# Shaping a nanobody against an EthD domain protein

Our target was a bacterial EthD domain-containing protein: MIHQFILAAPKPGMTAQEFQDYWVDVHAVKYAAKIPQIRKYLVDTRVETGADFGTPALPHQGIAEIWLADGEEQLASLQTEEFLQGARLDEPNWAAFWQTIVVDTTAYEVIPGPALAKGQDWVKLTVLMKRRPGLGLEEYRKRTLGGYASVVGATPGLRRYLHAHTVDGAYVFGEAGFDSVEQLWFDDVEALKEALRSPYFTGQVAAARDEVADPKYVFSLAVKENWIIGPEAR

Our starting nanobody, numbered sequentially, was: QVQLVETGGGLVQPGGSLRLSCTASGFTSNINYVTWYRQAPGKQRELVAVISINYGTTNYTDSVRGRFTISRDNTKNMVYLQMNSLKPEDTAVYYCNVNFGPSWGQGTQVTVSS

A model of the two together, with the target as the first chain:
Amino acid sequence: MIHQFILAAPKPGMTAQEFQDYWVDVHAVKYAAKIPQIRKYLVDTRVETGADFGTPALPHQGIAEIWLADGEEQLASLQTEEFLQGARLDEPNWAAFWQTIVVDTTAYEVIPGPALAKGQDWVKLTVLMKRRPGLGLEEYRKRTLGGYASVVGATPGLRRYLHAHTVDGAYVFGEAGFDSVEQLWFDDVEALKEALRSPYFTGQVAAARDEVADPKYVFSLAVKENWIIGPEAR
Amino acid sequence: QVQLVETGGGLVQPGGSLRLSCTASGFTSNINYVTWYRQAPGKQRELVAVISINYGTTNYTDSVRGRFTISRDNTKNMVYLQMNSLKPEDTAVYYCNVNFGPSWGQGTQVTVSS
Repeated sequence: MIHQFILAAPKPGMTAQEFQDYWVDVHAVKYAAKIPQIRKYLVDTRVETGADFGTPALPHQGIAEIWLADGEEQLASLQTEEFLQGARLDEPNWAAFWQTIVVDTTAYEVIPGPALAKGQDWVKLTVLMKRRPGLGLEEYRKRTLGGYASVVGATPGLRRYLHAHTVDGAYVFGEAGFDSVEQLWFDDVEALKEALRSPYFTGQVAAARDEVADPKYVFSLAVKENWIIGPEAR
Repeated sequence: QVQLVETGGGLVQPGGSLRLSCTASGFTSNINYVTWYRQAPGKQRELVAVISINYGTTNYTDSVRGRFTISRDNTKNMVYLQMNSLKPEDTAVYYCNVNFGPSWGQGTQVTVSS
């Protein structure tokens, strides 16, 4: 399956809460979920933790995660009435669409956690990363699934851990915006804050990230999951 | 903001061929999809062809399927529309677009005259 991350920011004049409510309660259910080719659909809403790291000034307040069967179904989804006359036309009502970031990924399960379920209170940390200057893409990919993943995987309180590499096709024009997206699940906001403030995370994990990632291009976003389609594929 | 420049339009006889080019300038954002649209006088813009940059998959509107081919050049920041077996009803201004976004270039005129 294709796994796509779509980061979106509120349109000017909309609060974070208004944006998140509209996305989850209106846009997602009335428009985007109607697109027949979407197999799984998750809207992650940003939560304030005070524990964020890699603090670039990104205005995004949520992430759509979309799963599609393959590249042909992905392309077909964008030619449907449900997209062209629905979801696409609704975007200006809530999103600063000129700031949207899309990352297509191949996901690797580093720690298979408990089964995902609708209505769970888990909190997820999403981290976007770009390889440091002078590090080749193949070496970055090897290290992020190797020594780096082993260090991150030992984070106290971590329940599930995914590391996703940007797909090869994103480099057709020479470079991609990000080289990976990773996701770390915790029981709740307090567990996430304890983990991110721990000596292990601020020391060993941070050092391991500095070995592979450019610190100017590290962005973290703590989110709650809102399943629209799933967690079981349709 | 990505700027798109369409080139390659012109006057051609029915049954002839043209190749349109779409060049992106100011390229700093993710380009995931490139589409060709066309607009005949007094009509709405219609989708003609689309390519997924990440996967190389393509699709077409029925009226051009088998005659038009959208492709990408990995070595030049370019997307092409090869138009064969042109018909008078293909006469339009042709536009390329990125990520189904709201921004449009000036387009390139294609005229198929009998």

Every structure and outcome here was predicted by computer, and none was measured in a lab.

## 1. Y55K, P102T

We began with Y55K in CDR2 and P102T in CDR3. The binder's Tyr55 lay against target Ile2, Gly71, Gln74 and Asp104, and its Pro102 against target Phe97. Predicted affinity decreased, so the start remained our baseline. No reliable pose emerged, though losing the well-connected tyrosine may have hurt.

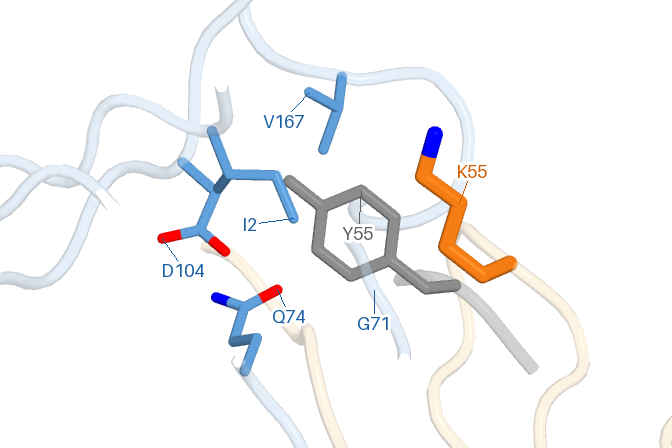
Y55K near target Ile2, Gln74 and Asp104, with the old side chain gray, the new orange and the target blue. Throughout, dashed lines are the polar contacts of just the one model drawn; the discussion ignores those that don't recur across predictions.

## 2. N59I, F100Q

Next came N59I in CDR2, where asparagine hydrogen-bonded to target Gln79, and F100Q in CDR3, where phenylalanine touched target Leu78 and Phe83. The pair was predicted to leave binding about unchanged, and we kept the baseline. The glutamine only grazed the surface, a loss perhaps offset by the isoleucine meeting target Leu75.

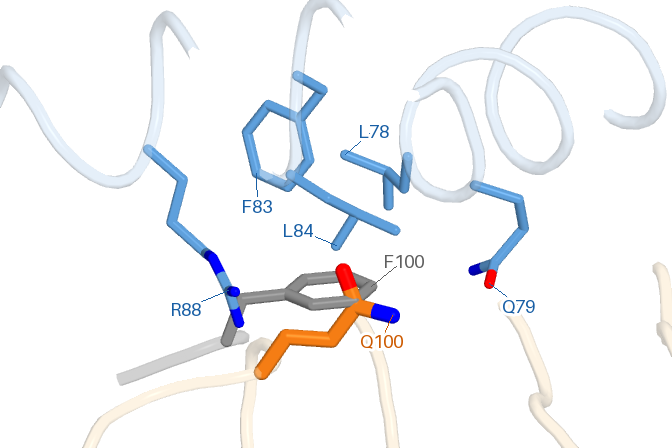
F100Q beside target Leu78, Phe83 and Arg88.

## 3. G101R

G101R replaced a CDR3 glycine that had no lasting contact. The prediction was a better binder, and this became the baseline. The arginine lay against target Phe97, and its neighbors reached target Arg88 and Pro92. A long side chain likely helped seat the loop.

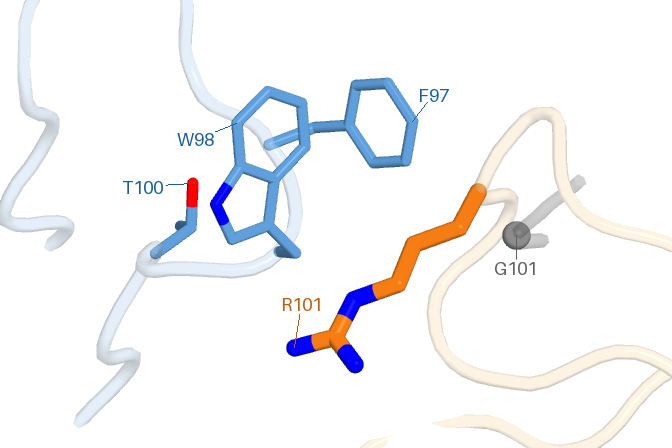
G101R beside target Phe97, Trp98 and Thr100.

## 4. Y33N, F100I

Y33N changed a CDR1 tyrosine hydrogen-bonded to target Gln4 and Gln74, while F100I changed the ring against target Leu78, Phe83 and Arg88. So, versus the baseline? The variant was predicted to bind more weakly and was dropped. Each new side chain touched only target Leu78, suggesting too little reach.

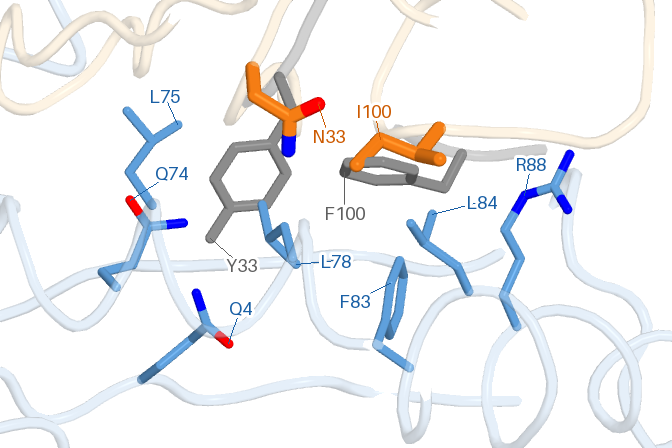
F100I and Y33N near target Gln74, Leu78 and Phe83.

## 5. S29T, V50A, S52P, T57L

S29T in CDR1 came with V50A, S52P and T57L in CDR2. Both serines had skimmed the target, the valine touched target Leu75 and Gln79, and the threonine hydrogen-bonded to target Gly71's backbone. Predicted binding deteriorated sharply, and the baseline stood. There was no dependable pose. Proline may have distorted CDR2, but no edit was isolated.

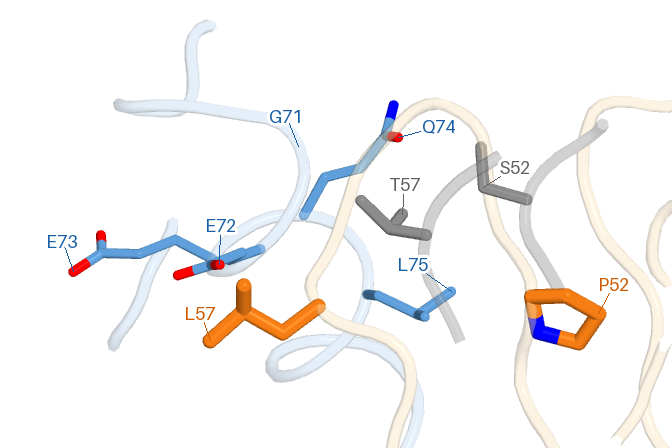
T57L and S52P, laid onto the earlier pose, near target Gly71, Gln74 and Leu75.

## 6. T28I, N32L, Y33L, R101M

Then came T28I, N32L and Y33L in CDR1, plus R101M. The threonine had no steady partner, the asparagine touched target Val102, the tyrosine bonded to target Gln4 and Gln74, and the arginine met target Phe97. Predicted affinity increased, giving a new baseline.

The pose shifted, putting both leucines on target Leu78, while binder Ser52 hydrogen-bonded to target Gln74. The isoleucine and methionine held no contact, so hydrophobic packing by the leucines is one plausible explanation.

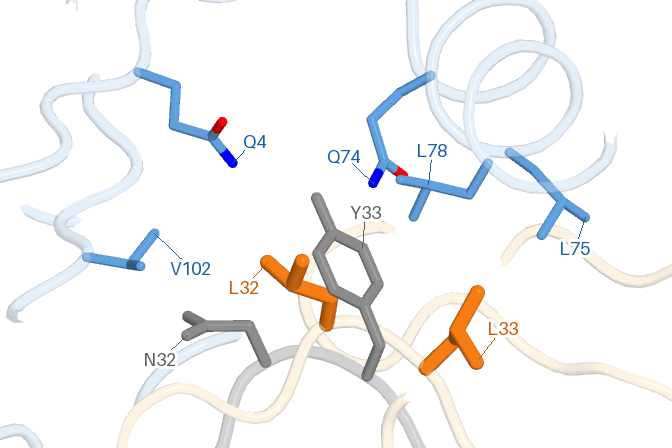
Y33L and N32L around target Gln74, Leu78 and Val102.

## 7. L33Y, F100Y

L33Y replaced a leucine on target Leu78, and F100Y added a hydroxyl to the ring against target Phe83, Leu84 and Arg88. Together they were predicted to leave a similar binder, so the baseline stayed. The tyrosines hydrogen-bonded to target Gln4, Gln74 and Gln79, but binder Asn30 lost its hold on target Thr100 and Ile101. Gains and losses may have canceled.

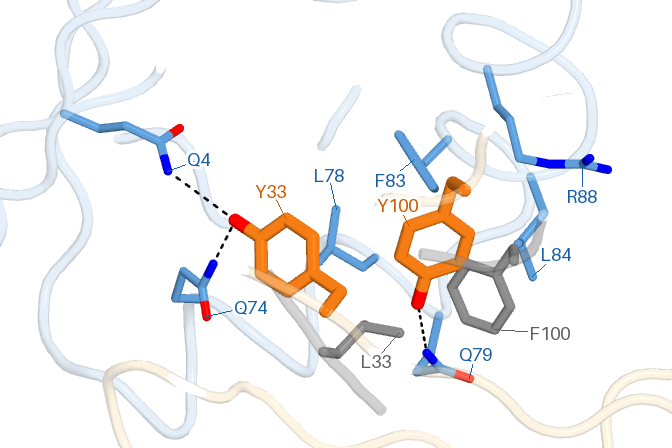
F100Y and L33Y near target Gln4, Gln74 and Gln79.

## 8. N30T, I53W, Y55V

N30T altered a CDR1 asparagine bonded to the backbone of target Thr100 and Val102. In CDR2, I53W enlarged a residue on target Val172 and Phe173, and Y55V shrank the one spanning target Ile2, Gly71, Gln74 and Asp104. The prediction was a far worse binder, which we discarded. Without a trustworthy pose, crowding and lost tyrosine packing are only guesses.

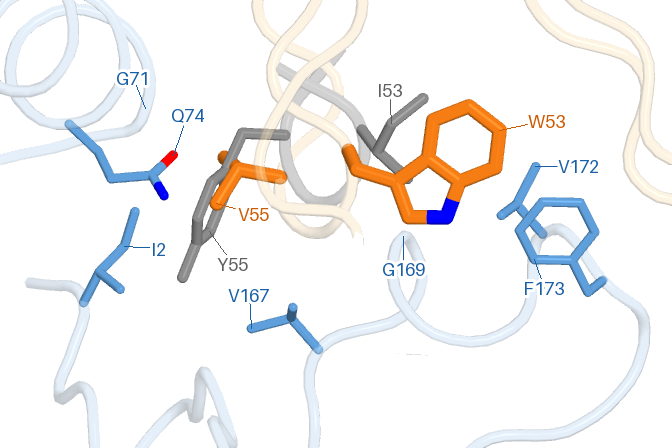
Y55V and I53W near target Ile2, Gln74, Val172 and Phe173.

## 9. I28T, L32Q, L33Y, M101G

L32Q and L33Y replaced both leucines on target Leu78, while I28T and M101G changed residues without steady contacts. Versus the baseline, this variant was predicted to bind more weakly, and we set it aside. The threonine met target Phe173, the glutamine target Val102, and the tyrosine target Gln74, Leu75 and Leu78. Since variant 7 tolerated that tyrosine, the polar glutamine or flexible glycine seemed likelier causes.

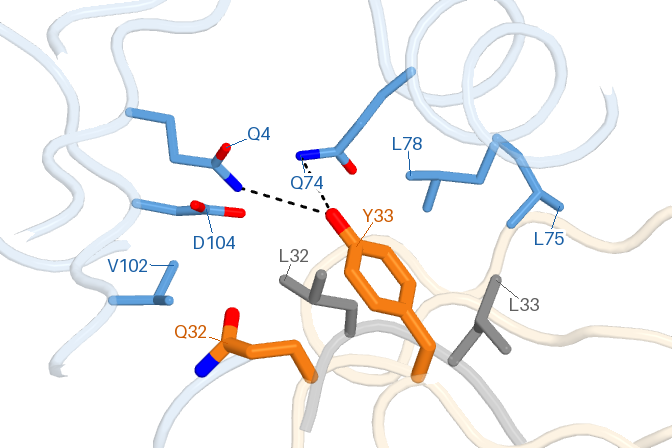
L33Y and L32Q near target Gln74, Leu78 and Val102.

## 10. N54F, F100W

N54F replaced a CDR2 asparagine hydrogen-bonded to target Asp104 and the Ala170 backbone. F100W enlarged the ring on target Phe83, Leu84 and Arg88. Predicted binding improved, and both edits entered the baseline. The phenylalanine rested on target Asp104 and Ala170, the tryptophan added target Leu78, and binder Tyr55 gained a bond to target Asp104. Broader aromatic packing may have outweighed the lost bonds.

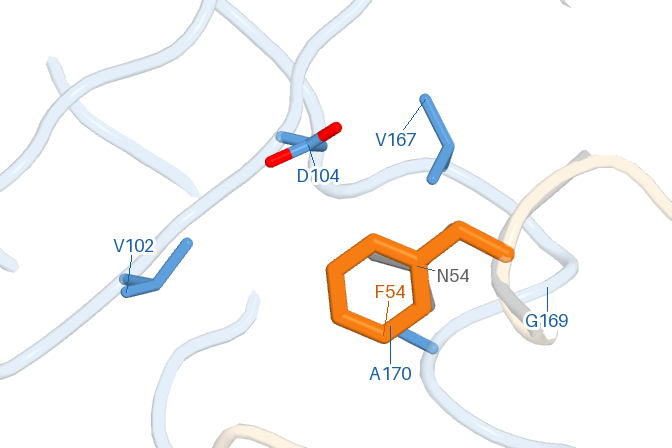
N54F beside target Asp104, Val167 and Ala170.

## 11. L32V, N99I, P102Y

L32V shortened a leucine on target Leu78, while N99I and P102Y changed CDR3 residues that lacked steady contacts. Predicted affinity increased, and we carried all three forward.

The valine met target Val102, and the isoleucine target Leu78 and Phe83, which binder Trp100 vacated. The tyrosine lay against target Arg88, Pro92 and Phe97, and both new CDR3 residues hydrogen-bonded to that arginine. The loop probably benefited from covering more nonpolar surface.

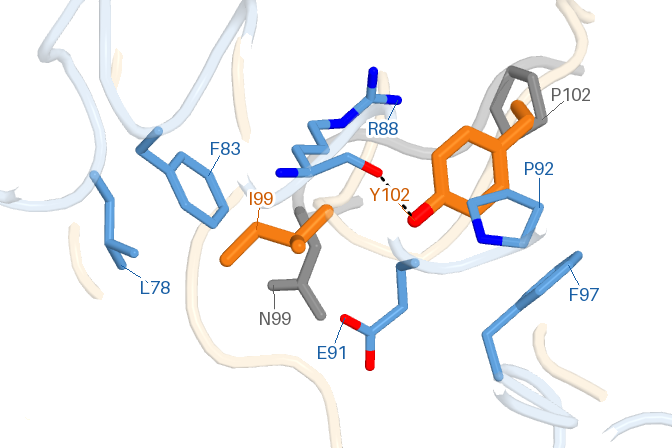
P102Y and N99I near target Phe83, Arg88 and Phe97, with the old binder laid onto the new pose.

## 12. I53L, M101Q

I53L changed the residue on target Phe173, and M101Q one whose backbone bonded to target Arg88. Against the baseline, they were predicted to leave a poorer binder, so neither stayed. Both interactions survived, leaving the decline unexplained by contacts.

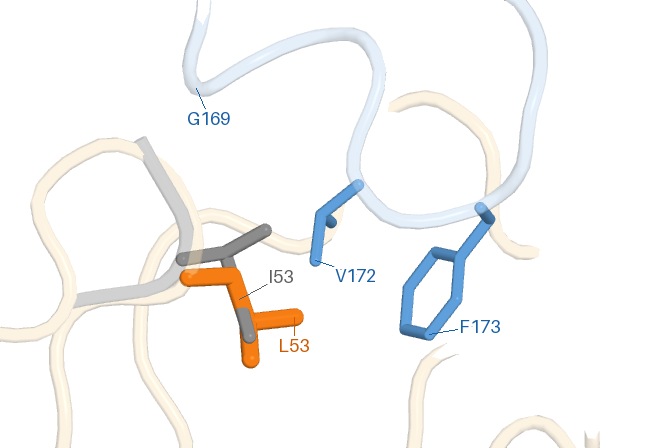
I53L beside target Gly169, Val172 and Phe173.

## 13. V32S

V32S alone replaced the valine touching target Val102. The prediction was a much worse binder, so valine stayed. Serine merely brushed target Gln74 and Leu78, and binder Asn30, Phe54 and Trp100 each lost a contact. A nonpolar side chain here apparently supported all three loops.

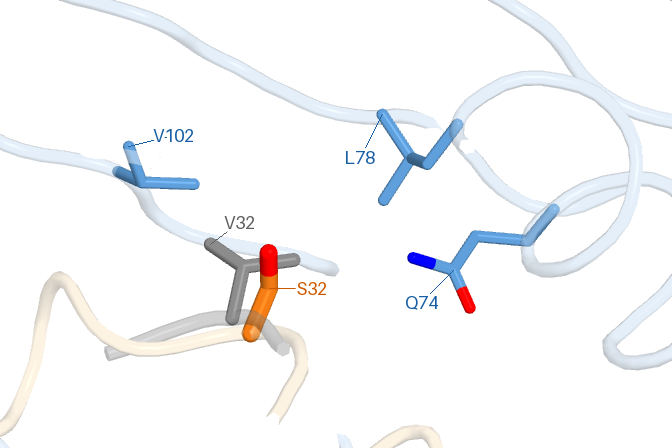
V32S near target Gln74, Leu78 and Val102.

## 14. F54N, W100F

F54N removed the ring on target Val102, Asp104 and Ala170, and W100F trimmed the one now on target Glu91, Phe97 and Thr100. So, versus the baseline? The variant was predicted to bind far more weakly and was dropped. The asparagine regained its bond to target Asp104, but the phenylalanine scarcely reached target Phe97. As in variant 10, the pair's packing seemed to matter.

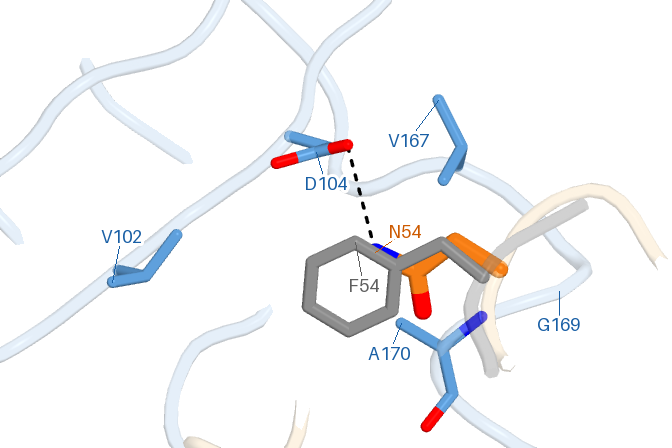
F54N beside target Val102, Asp104 and Ala170.

## 15. S29W, M101R

S29W replaced a serine grazing target Val102, and M101R the methionine whose backbone bonded to target Arg88. Predicted binding improved, making this the baseline. The arginine kept that bond, while the tryptophan touched target Gly177 and paired backbones with target Val102. Binder Phe27 and Asn30 also gained contacts, suggesting a better-seated CDR1, though either edit could have contributed.

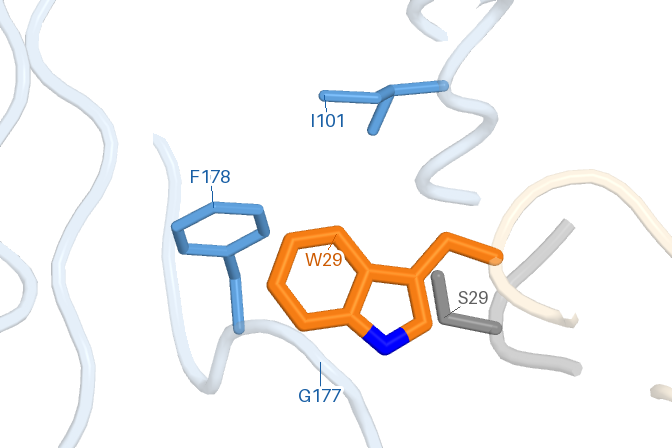
S29W beside target Ile101, Gly177 and Phe178.

## 16. I28T, W29N, F54S, T57V

I28T changed a residue without steady contacts, W29N the ring on target Gly177, F54S the ring on target Asp104, Val167 and Ala170, and T57V the threonine bonded to target Gly71. Predicted affinity roughly matched the baseline, which we kept. The asparagine preserved the backbone pairing with target Val102, the serine bonded to target Asp104, and the valine retained the threonine's packing, perhaps cushioning the losses.

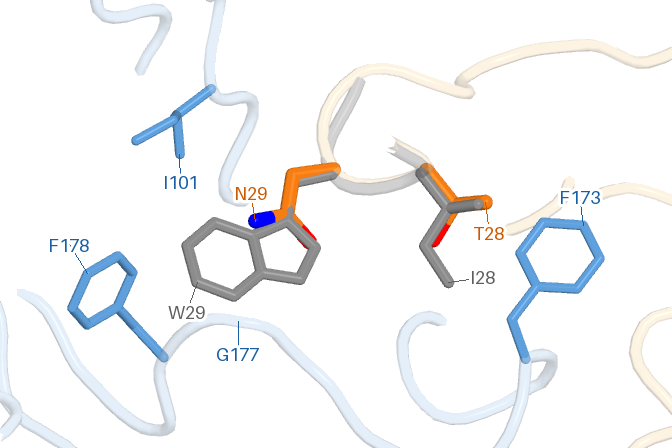
W29N and I28T near target Ile101, Phe173 and Gly177.

## What the predictions favored

The best design was variant 15, predicted to bind far better than the start: QVQLVETGGGLVQPGGSLRLSCTASGFIWNIVLVTWYRQAPGKQRELVAVISIFYGTTNYTDSVRGRFTISRDNTKNMVYLQMNSLKPEDTAVYYCNVIWRYSWGQGTQVTVSS

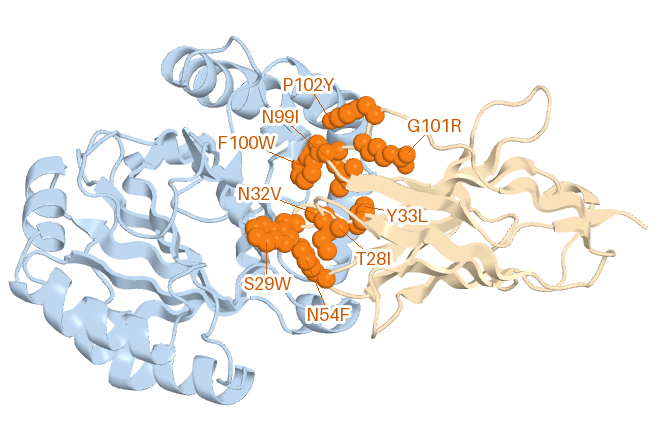
The final complex, with the target pale blue, the binder pale orange and side chains changed from the start as orange spheres.

The predictions favored nonpolar packing across all three loops. On the binder, that meant Val32 against target Val102, Leu33 and Ile99 on the helix carrying target Leu78, and aromatic Trp100 and Tyr102 around target Phe97. Binder Phe54 and Trp100 helped as a pair, and arginine beat glycine at position 101. Binder positions 29 and 54 also accepted small polar residues in one combination, so their rings did not appear essential.

The clearest thing to avoid was serine at binder position 32. Every variant replacing binder Ile53 or Tyr55 also fared worse, as did the one with proline at 52, although none of those edits came alone. Extra hydrogen bonds did not guarantee a predicted gain, so the safer course is to preserve close nonpolar packing and build polar contacts around it.